# Substitutions in a nanobody designed against a fungal acyl-CoA N-acyltransferase

The target was an acyl-CoA N-acyltransferase from Auriculariales sp. MPI-PUGE-AT-0066, possibly a single domain of the full protein. The site in question combined helical surface with neighbouring loops, and the binder was a 124-residue nanobody (VHH).

Target sequence: MSNLVVRSATLEDLSAIEELRTAAFDESGDSLRVFPGGLTDPEGLQQFLLERIRKNLSGEDPTVSAQIWMVAEDSVTRKLAAVMRYEKFEDVCAKPQVPIIELPFAGPDSARFFNELTATRRELMGSQLHYYVHLLAAHPRFQRRGAARALMSHLFTIANSEDTTIYLESSQVAVPVYKRLGFKEMGRTIPFPCAPGEELGSVVSTIMIKEPES

Starting nanobody: QVQLVESGGGLVQAGDSLRVSCAGSGFSFSFRLLGWFRQAPGKEREFVASIKLFGNTEYADSVRGRFTISRDNAESMMYLQMNSLKPEDTAVYYCAAAKYAFGGPVTEDDFDYWGQGTQVTVSS

Here is the predicted structure of the unmutated complex.
């Protein structure tokens, strides 16, 4: 029986959120594809990512606004099972895109990836109102226990009541999960950053949307 | 292969101090929840101390203020400094590590890797 409680995150959740994110992305190796500098300085990378989350949660960074952080908590153990970060956009094209040039710990292809994510969303959504899911991650020990579904159901309720589309970029393994949740592929993929020896395009992010339900 | 090896156990007198160590191999201690457990003869294994990614510590009430857990990620070492030892601290002490860190309170089920244990005996 599920004992998951969906609630807003607070700064008290900061370390737990980063621990959860690390656990979720260590399974795939994707964190090191984006941030290969973590191979030589794993603690530095961890602190860099923690500080980014802190600034976002606190609202301290004026260039990142209106993002909402939700967690699914196991009420029995008090462990975080999943986290979601999302943002409502009235018009993603209202301001010019500011390209990312360089990121700490990032590989040579990481800025291209993030810039392409933004450029593609601007192309496909334009001035259309939408929710953008920046992050949805479930702890490996909570996978298949409905934690990610619980967080998405929270967003579905809001988006349906507002007659608003949800947009995300899915990992290849998550595409079937999002289809079962009612997302549709948009026919666009974005090459993910490569590990050494991988060919660009061998791993992709898949653009998916979900229309509101009446 | 992941291995945890404890060392530093022995026989001491009540009131003494002792430091036990845990050496890890086959994985990085970075990003890991680490802990110490102990098992006295005829008793179930019990939690002693844990240390999380950013240095947050948790202690069993019976050892709080007397024991200190610490870690050296660069050397893949974890330590338990045990001060003011009592006969009731006599046990086999186990080093433990989690494959994944968790938010929230620490439980024994969070730990995936276990050492063989080191005996600590406190005579009166």
């Amino acid at each position: 029986m599920s004992n998951l409680v969906v609630r807003s995150a607070t700064l008290e959740d900061l370390s737990a959120i980063e621990e959860l994110r690390t656990a979720a992305f260590d399974e795939s190796g994707d964190s090191l594809r984006v941030f290969p500098g973590g191979l030589t300085d794993p603690e530095g990378l961890q602190q860099f990512l923690l500080e980014r989350i802190r600034k976002n949660l606190s609202g301290e960074d004026p260039t990142v606004s209106a993002q909402i952080w939700m967690v699914a908590e196991d009420s029995v153990t008090r462990k975080l099972a999943a986290v979601m970060r999302y943002e409502k956009f009235e018009d993603v094209c209202a301001k010019p895109q500011v390209p990312i040039i360089e990121l700490p710990f990032a590989g040579p292809d990481s800025a291209r990836f993030f810039n392409e994510l933004t450029a593609t969303r601007r192309e496909l959504m334009g001035s259309q109102l939408h929710y953008y899911v920046h992050l949805l991650a479930a702890h490996p020990r909570f996978q298949r226990r409905g934690a990610a579904r619980a967080l998405m159901s929270h967003l579905f309720t809001i988006a349906n009541s507002e007659d608003t589309t949800i947009y995300l970029e899915s990992s290849q393994v998550a595409v079937p999960v999002y289809k079962r949740l009612g997302f549709k592929e948009m026919g666009r993929t974005i090459p993910f950053p490569c590990a050494p020896g991988e060919e660009l395009g061998s791993v992709v992010s898949t653009i998916m949307i979900k229309e509101p339900e009446s | 292969q992941v291995q945890l090896v404890e060392s530093g156990g022995g026989l001491v007198q009540a009131g003494d101090s002792l430091r036990v160590s845990c050496a890890g191999s086959g994985f990085s201690f970075s990003f890991r929840l680490l802990g110490w457990f102990r098992q006295a003869p005829g008793k179930e294994r019990e939690f002693v101390a844990s240390i999380k990614l950013f240095g947050n510590t948790e202690y069993a009430d019976s050892v709080r203020g007397r024991f200190t857990i610490s870690r050296d990620n660069a050397e893949s070492m974890m330590y338990l400094q045990m001060n003011s030892l009592k006969p009731e601290d006599t046990a086999v002490y186990y080093c433990a590590a989690a494959k994944y860190a968790f938010g929230g309170p620490v439980t024994e089920d969070d730990f995936d890797y276990w050492g063989q244990g080191t005996q600590v005996t406190v005579s009166s």

All structures, and all verdicts on whether binding rose, fell or held steady, came from computation rather than measurement. Residues are numbered sequentially along each chain, not by an antibody scheme. Each variant was built on and compared with the best design so far, called the incumbent. The first incumbent was the starting nanobody, which could not be placed on the target with confidence.

## 1. T107D

T107D, in CDR3, ranked worse than the starting nanobody. It exchanged a small neutral side chain for a negatively charged one, but neither design settled into a reliable binding mode, so there were no trustworthy contacts to explain the decline. The starting sequence remained the incumbent.

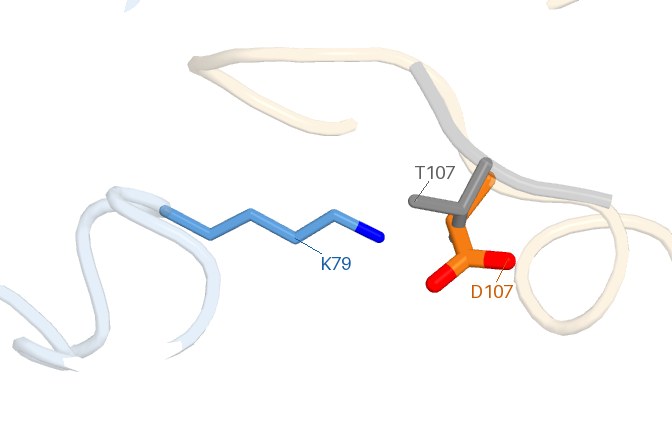
T107D is shown near target K79, with the old side chain in gray, the new one in orange and target residues in blue. In every panel, a dashed line is a polar contact in that particular model; the discussion ignores those that don't recur across predictions.

## 2. S30K and D110L

Combining S30K in CDR1 with D110L in CDR3 was predicted to be damaging. One substitution added a positive charge, and the other replaced a negative charge with a hydrophobic group. The nanobody's placement stayed uncertain, leaving no structural explanation and no way to divide the blame. Neither was kept.

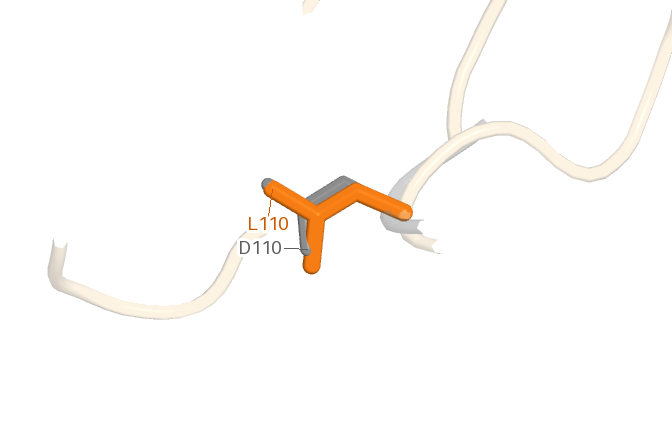
D110L is shown with the old binder laid onto the new pose and no target residue close enough to draw.

## 3. F102I and T107D

With F102I and T107D together in CDR3, predicted binding was improved. The nanobody now had a credible pose, in which I102 rested against target K79 and D107 formed a salt bridge with the same lysine. Lysine suits this pairing because it offers a hydrocarbon stem for packing and a charged tip for a carboxylate.

T107D alone had ranked worse, so F102I made the difference between the two variants, perhaps because the smaller, branched isoleucine let the loop seat itself. Whether it needed D107 was not tested. Both substitutions entered the new incumbent.

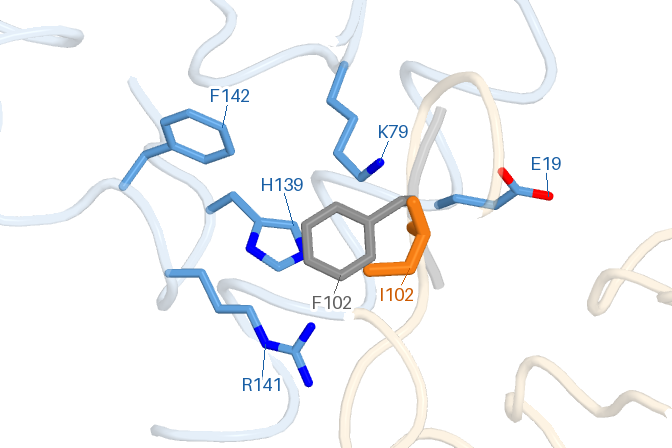
F102I is shown with target E19, K79, H139, R141 and F142.

## 4. Y100F and G104N

The CDR3 pair Y100F and G104N ranked far worse. Y100 had lain against target A23, E27, H139, P140 and R141, with a hydrogen bond to E27, while G104 had only grazed target A16, R78 and K79. The variant could no longer be positioned reliably.

Phenylalanine keeps the ring but lacks tyrosine's hydrogen-bonding hydroxyl, and asparagine adds bulk where glycine had left the backbone flexible. Either could have caused the loss, and both were discarded.

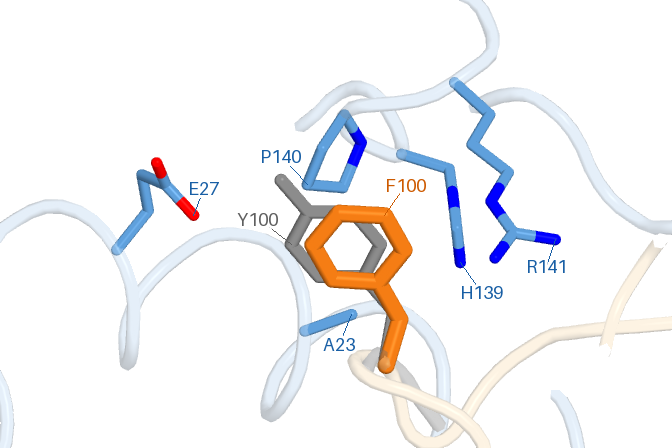
Y100F is shown with target A23, E27, H139, P140 and R141, with the variant laid onto the earlier design's pose.

## 5. D110N

On its own, D110N in CDR3 was predicted to be severely damaging. D110 had formed salt bridges with target K79 and R141, plus a backbone hydrogen bond to R141. With asparagine there, no dependable pose emerged.

Asparagine is almost the same size as aspartate but is neutral, so the likeliest reading was that the negative charge between those basic target residues helped anchor the loop. D110 stayed.

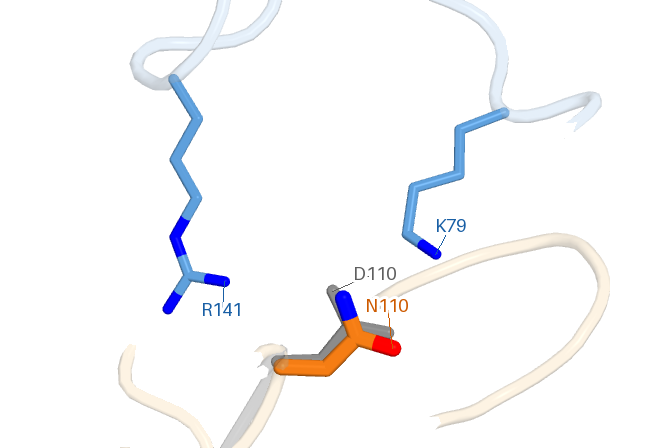
D110N is shown with target K79 and R141, with the variant laid onto the earlier design's pose.

## 6. L53R

Predicted binding was essentially unchanged by L53R in CDR2. Leucine had leaned on target E19. Arginine kept that contact and reached further, touching and hydrogen bonding to target T22 and Q46.

Meanwhile, binder F31 lost its contact with target T22, and binder K52 lost its salt bridge with target E19. Gains and losses may have cancelled, which is why new hydrogen bonds need to be weighed against the whole interface. The incumbent was retained.

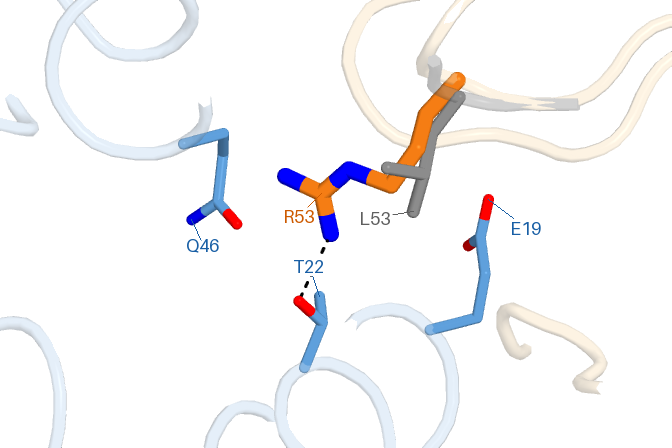
L53R is shown with target E19, T22 and Q46.

## 7. F54L

The modelled interface improved with F54L in CDR2. Phenylalanine had contacted target E18, E19, Q46 and L50. Leucine kept E18, Q46 and L50 and traded E19 for S15, while neighbouring binder L53 gained contact with target Q46.

The gain came despite the loss of the salt bridge between binder K52 and target E19. A smaller, more adaptable hydrophobic side chain probably fitted this helical surface better than a rigid ring. F54L was carried forward.

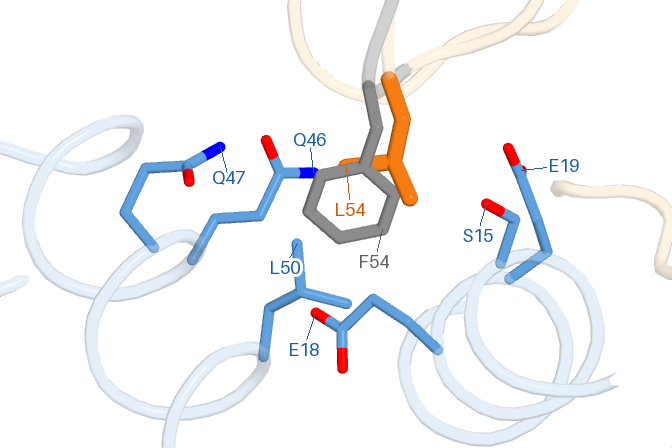
F54L is shown with target S15, E18, E19, Q46, Q47 and L50.

## 8. F29S

F29S, in CDR1, was predicted to be advantageous. F29 had made no consistent contact with the target, and S29 merely brushed target P42, but the nanobody's pose shifted. Binder R32 gained salt bridges with target E18 and E19 and settled against T22. Binder F31 left target P42 and Q46, and binder K52 stopped resting on target E19.

The benefit therefore seemed indirect. Removing the bulky ring may have let CDR1 rearrange and present its arginine to the acidic helix. This variant became the incumbent.

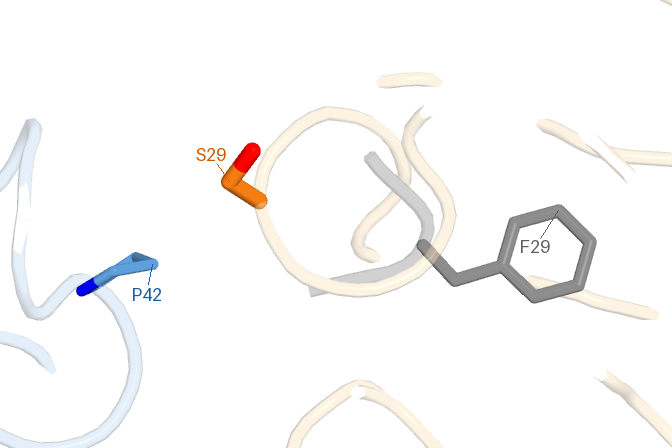
F29S is shown with target P42, with the old binder laid onto the new pose.

## 9. V106P

In CDR3, V106P was predicted to be tolerated, ranking about level with the incumbent. Valine and proline both made only glancing contact with target K79. Proline restricts the backbone, so the loop apparently already had a compatible shape, and this side chain seemed to contribute little. The substitution was not adopted.

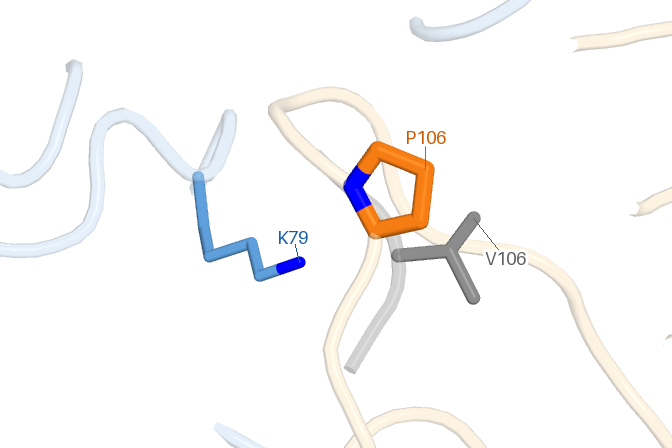
V106P is shown with target K79.

## 10. D109S

D109S, also in CDR3, left predicted binding about where it was. Both aspartate and serine hydrogen bonded to target R141 through the backbone, an interaction that needs no particular side chain.

Nearby, binder D110 exchanged its salt bridge with R141 for a backbone hydrogen bond, and binder D112 took up a salt bridge with that arginine. Binder R32 also gained packing with target E19. The charge at 109 looked dispensable, perhaps because other aspartates were close by, but the incumbent did not change.

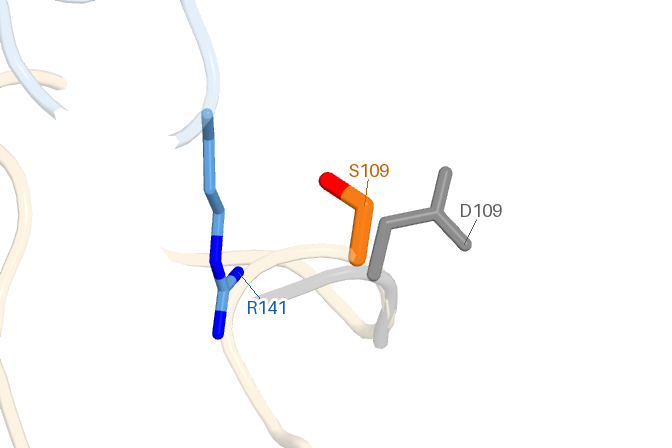
D109S is shown with target R141.

## 11. L53R, N56S and D112Q

A variant carrying L53R and N56S in CDR2 and D112Q in CDR3 was predicted to bind more tightly. L53 had by now come to rest on target E43. R53 contacted both P42 and E43 and hydrogen bonded to Q46 and the backbone of P42. Positions 56 and 112 had no persistent target contact before or after. Elsewhere, binder I102 gained contact with target R141, while binder D109 lost its backbone hydrogen bond to it.

Arginine's reach and hydrogen-bond donors offered the most visible explanation, and the shifted pose might explain why L53R had earlier been neutral. However, no substitution was isolated on this background, so the credit belonged to the set. All three were kept.

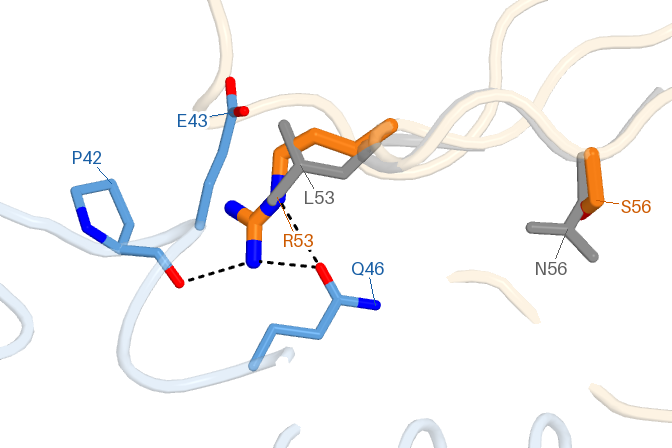
L53R and N56S are shown with target P42, E43 and Q46.

## 12. L54R

The modelled interface deteriorated sharply with L54R in CDR2. Leucine had nestled against target E43, Q46 and Q47. Arginine stayed against Q46, formed a salt bridge with E43 and hydrogen bonded to Q47, all attractive on paper.

However, binder K52 lost its hydrogen bond to target S15, binder R53 slipped off target P42, and binder A101 lost its backbone hydrogen bond to target E19. Accommodating the long, charged side chain probably disturbed more than it added. L54 was retained.

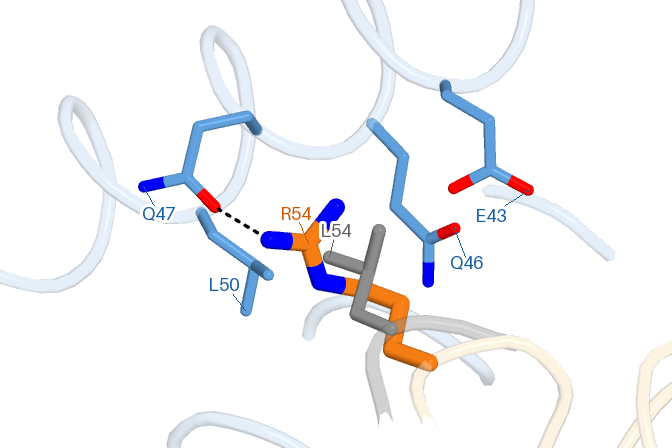
L54R is shown with target E43, Q46, Q47 and L50.

## 13. R53F, I102L and G104Q

R53F in CDR2, together with I102L and G104Q in CDR3, ranked far worse. F53 lay against target P42, E43 and Q46 but could not reproduce arginine's hydrogen bonds. L102 kept target H139, R141 and F142 but lost K79, and Q104 lost glycine's faint contact with target R78 and K79.

Binder R32 also gave up its salt bridges with target E18 and E19, pairing with D26 instead. With both ends of the interface altered, no single substitution could be blamed, and none was kept.

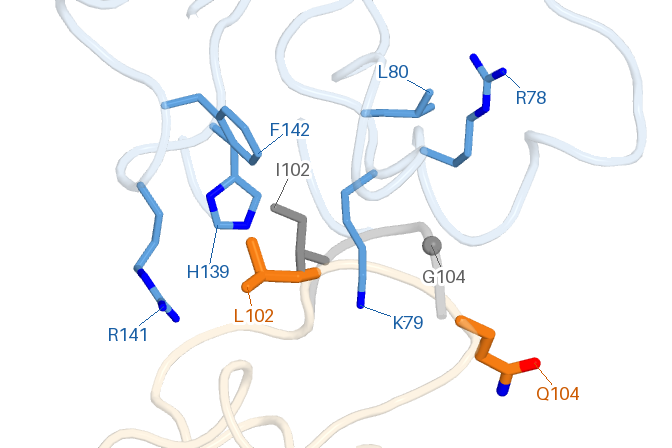
I102L and G104Q are shown with target R78, K79, L80, H139, R141 and F142.

## 14. I102T and G103R

Predicted binding was greatly reduced by the adjacent CDR3 substitutions I102T and G103R. I102 had sat among target K79, H139, R141 and F142, and G103 had made a main-chain hydrogen bond with the backbone of target L80. The variant had no reliable placement.

Threonine keeps isoleucine's branching but is smaller and more polar, while arginine adds a long side chain where the backbones met. This variant could not separate those effects, and the incumbent stood.

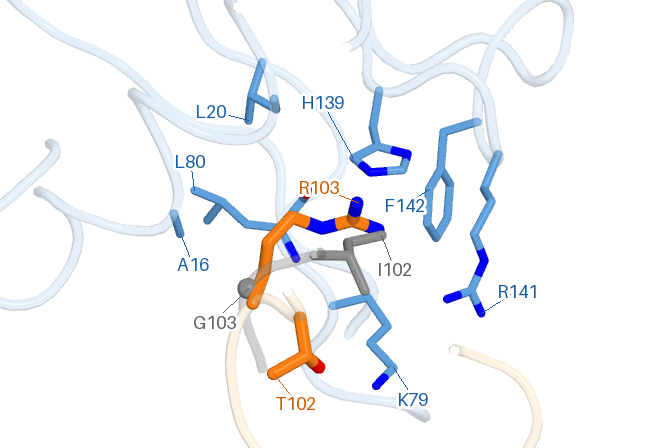
G103R and I102T are shown with target A16, L20, K79, L80, H139, R141 and F142, with the variant laid onto the earlier design's pose.

## 15. Y100H and G104N

With Y100H and G104N in CDR3, the nanobody was predicted to bind much more weakly. In the incumbent's pose, Y100 covered target T22, A23 and D26 and hydrogen bonded to D26. The shorter histidine kept touching A23 and D26 but lost T22 and the hydrogen bond. N104 lacked glycine's light contact with target R78 and K79.

Binder R32 and A101 lost their respective salt bridge and backbone hydrogen bond to target E19. New interactions, including a salt bridge from binder K52 to E19, evidently did not compensate. The roles of positions 100 and 104 remained entangled, and both substitutions were dropped.

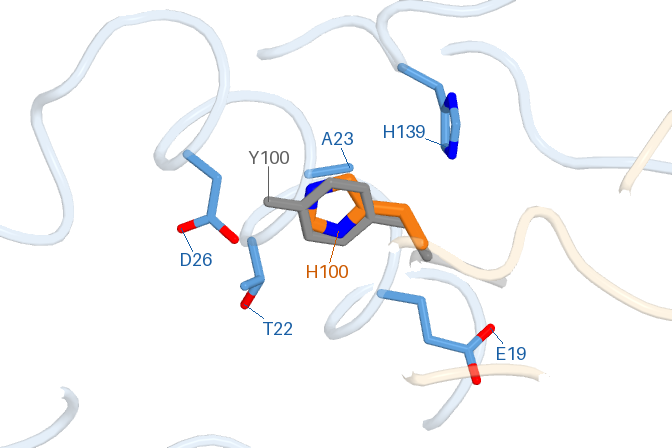
Y100H is shown with target E19, T22, A23, D26 and H139.

## 16. L54F

Restoring phenylalanine in CDR2 with L54F ranked worse. The ring kept leucine's contacts with target E43 and Q46 but exchanged Q47 for P42. Binder R32 again left target E18 and E19 for D26, while binder K52 paired with E19.

Leucine had now outranked phenylalanine on two backgrounds, as well as arginine on this one. That suggested a preference for a moderately sized aliphatic side chain, and L54 stayed.

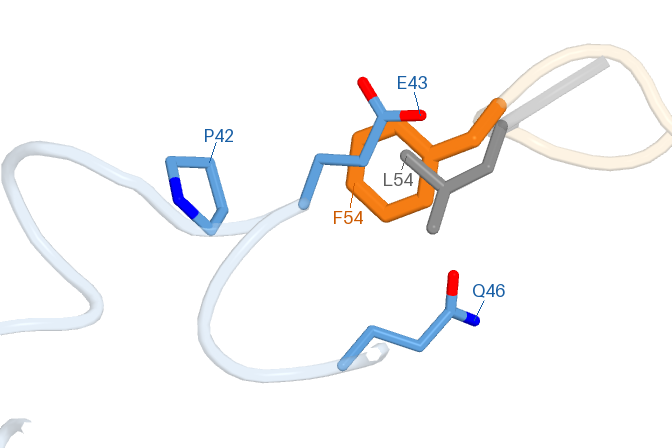
L54F is shown with target P42, E43 and Q46, with the old binder laid onto the new pose.

## 17. G103R

G103R alone, in CDR3, was predicted to be highly damaging. The incumbent's backbone hydrogen bond with target L80 gave way to a complex that could not be modelled with confidence.

Glycine probably allowed a close approach or a backbone conformation that arginine could not. This substitution was enough to account for the result of variant 14, leaving the effect of I102T unknown. G103 was retained.

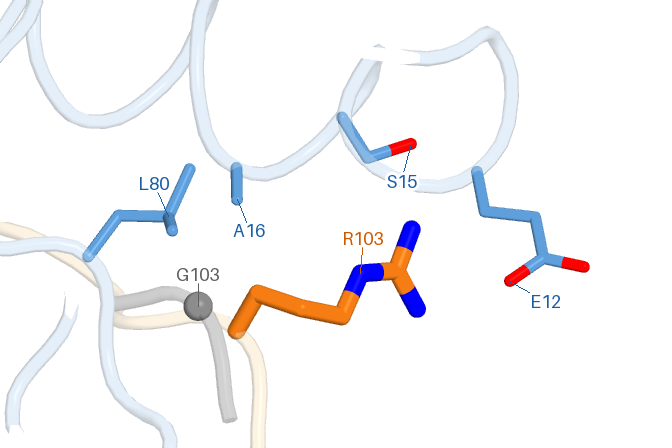
G103R is shown with target E12, S15, A16 and L80.

## 18. R32P and I102F

Pairing R32P in CDR1 with I102F in CDR3 greatly reduced predicted binding. R32 had formed salt bridges with target E18 and E19 and lain along E19, T22 and Q46, whereas proline made no lasting contact. F102 touched the same target residues as isoleucine: K79, H139, R141 and F142. Binder K52 lost its hydrogen bond to target S15, and binder Y100 lost its bond to target D26.

Losing the arginine was the more obvious cause, but phenylalanine at 102 had also compared poorly with isoleucine early on, so both may have contributed. Neither was adopted.

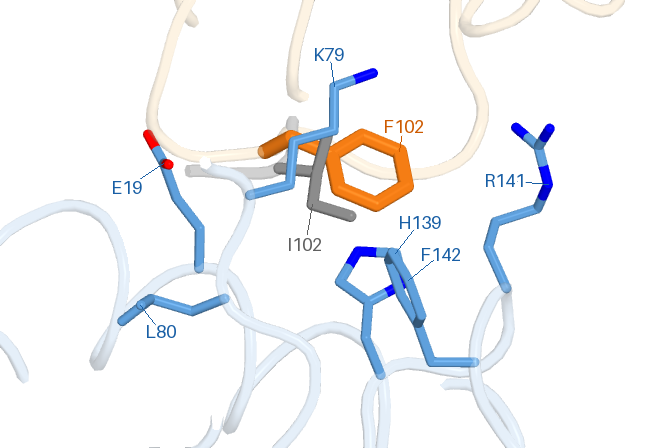
I102F is shown with target E19, K79, L80, H139, R141 and F142.

## What the predictions favor at this site

The best design overall was variant 11, carrying F29S, L53R, F54L, N56S, F102I, T107D and D112Q. It ranked far better than the start and had a confidently predicted interface.

Final nanobody: QVQLVESGGGLVQAGDSLRVSCAGSGFSSSFRLLGWFRQAPGKEREFVASIKRLGSTEYADSVRGRFTISRDNAESMMYLQMNSLKPEDTAVYYCAAAKYAIGGPVDEDDFQYWGQGTQVTVSS

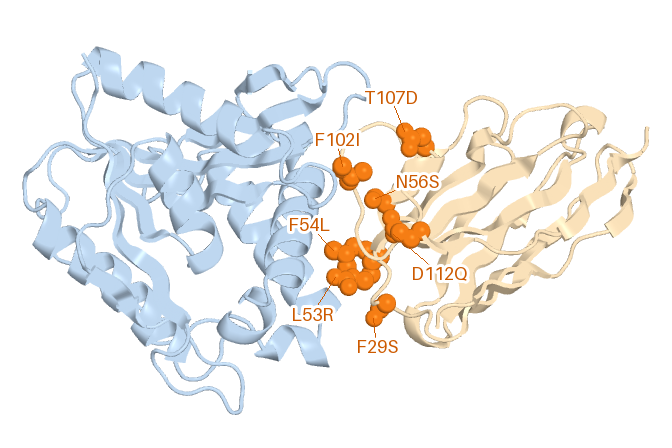
The whole final complex is shown with the target in pale blue, the binder in pale orange and side chains that differ from the start as orange spheres.

Against the target's basic loops, the predictions favored acidic side chains and close packing from CDR3. D110 paired with target K79 and R141, and D107 with K79, while isoleucine at 102 fitted among K79, H139, R141 and F142. Glycine at 103 met the backbone of target L80, with binder A101 and P105 supplying further backbone hydrogen bonds.

Against the acidic helices, they favored positive charge and hydrogen-bond donors in specific places: R32 at target E18 and E19, K52 at S15, R53 at P42 and Q46, Y100 at D26, and framework N73 at E43. Position 54 did best with leucine, and the small serine at 29 appeared to help indirectly. Positions 106 and 109 each tolerated the replacement tried.

The clearest things to avoid, according to the predictions, were neutralizing D110, putting arginine at 103, and placing arginine or phenylalanine at 54. Replacing R32, Y100 or G104 also looked risky, although those positions were only ever changed alongside others.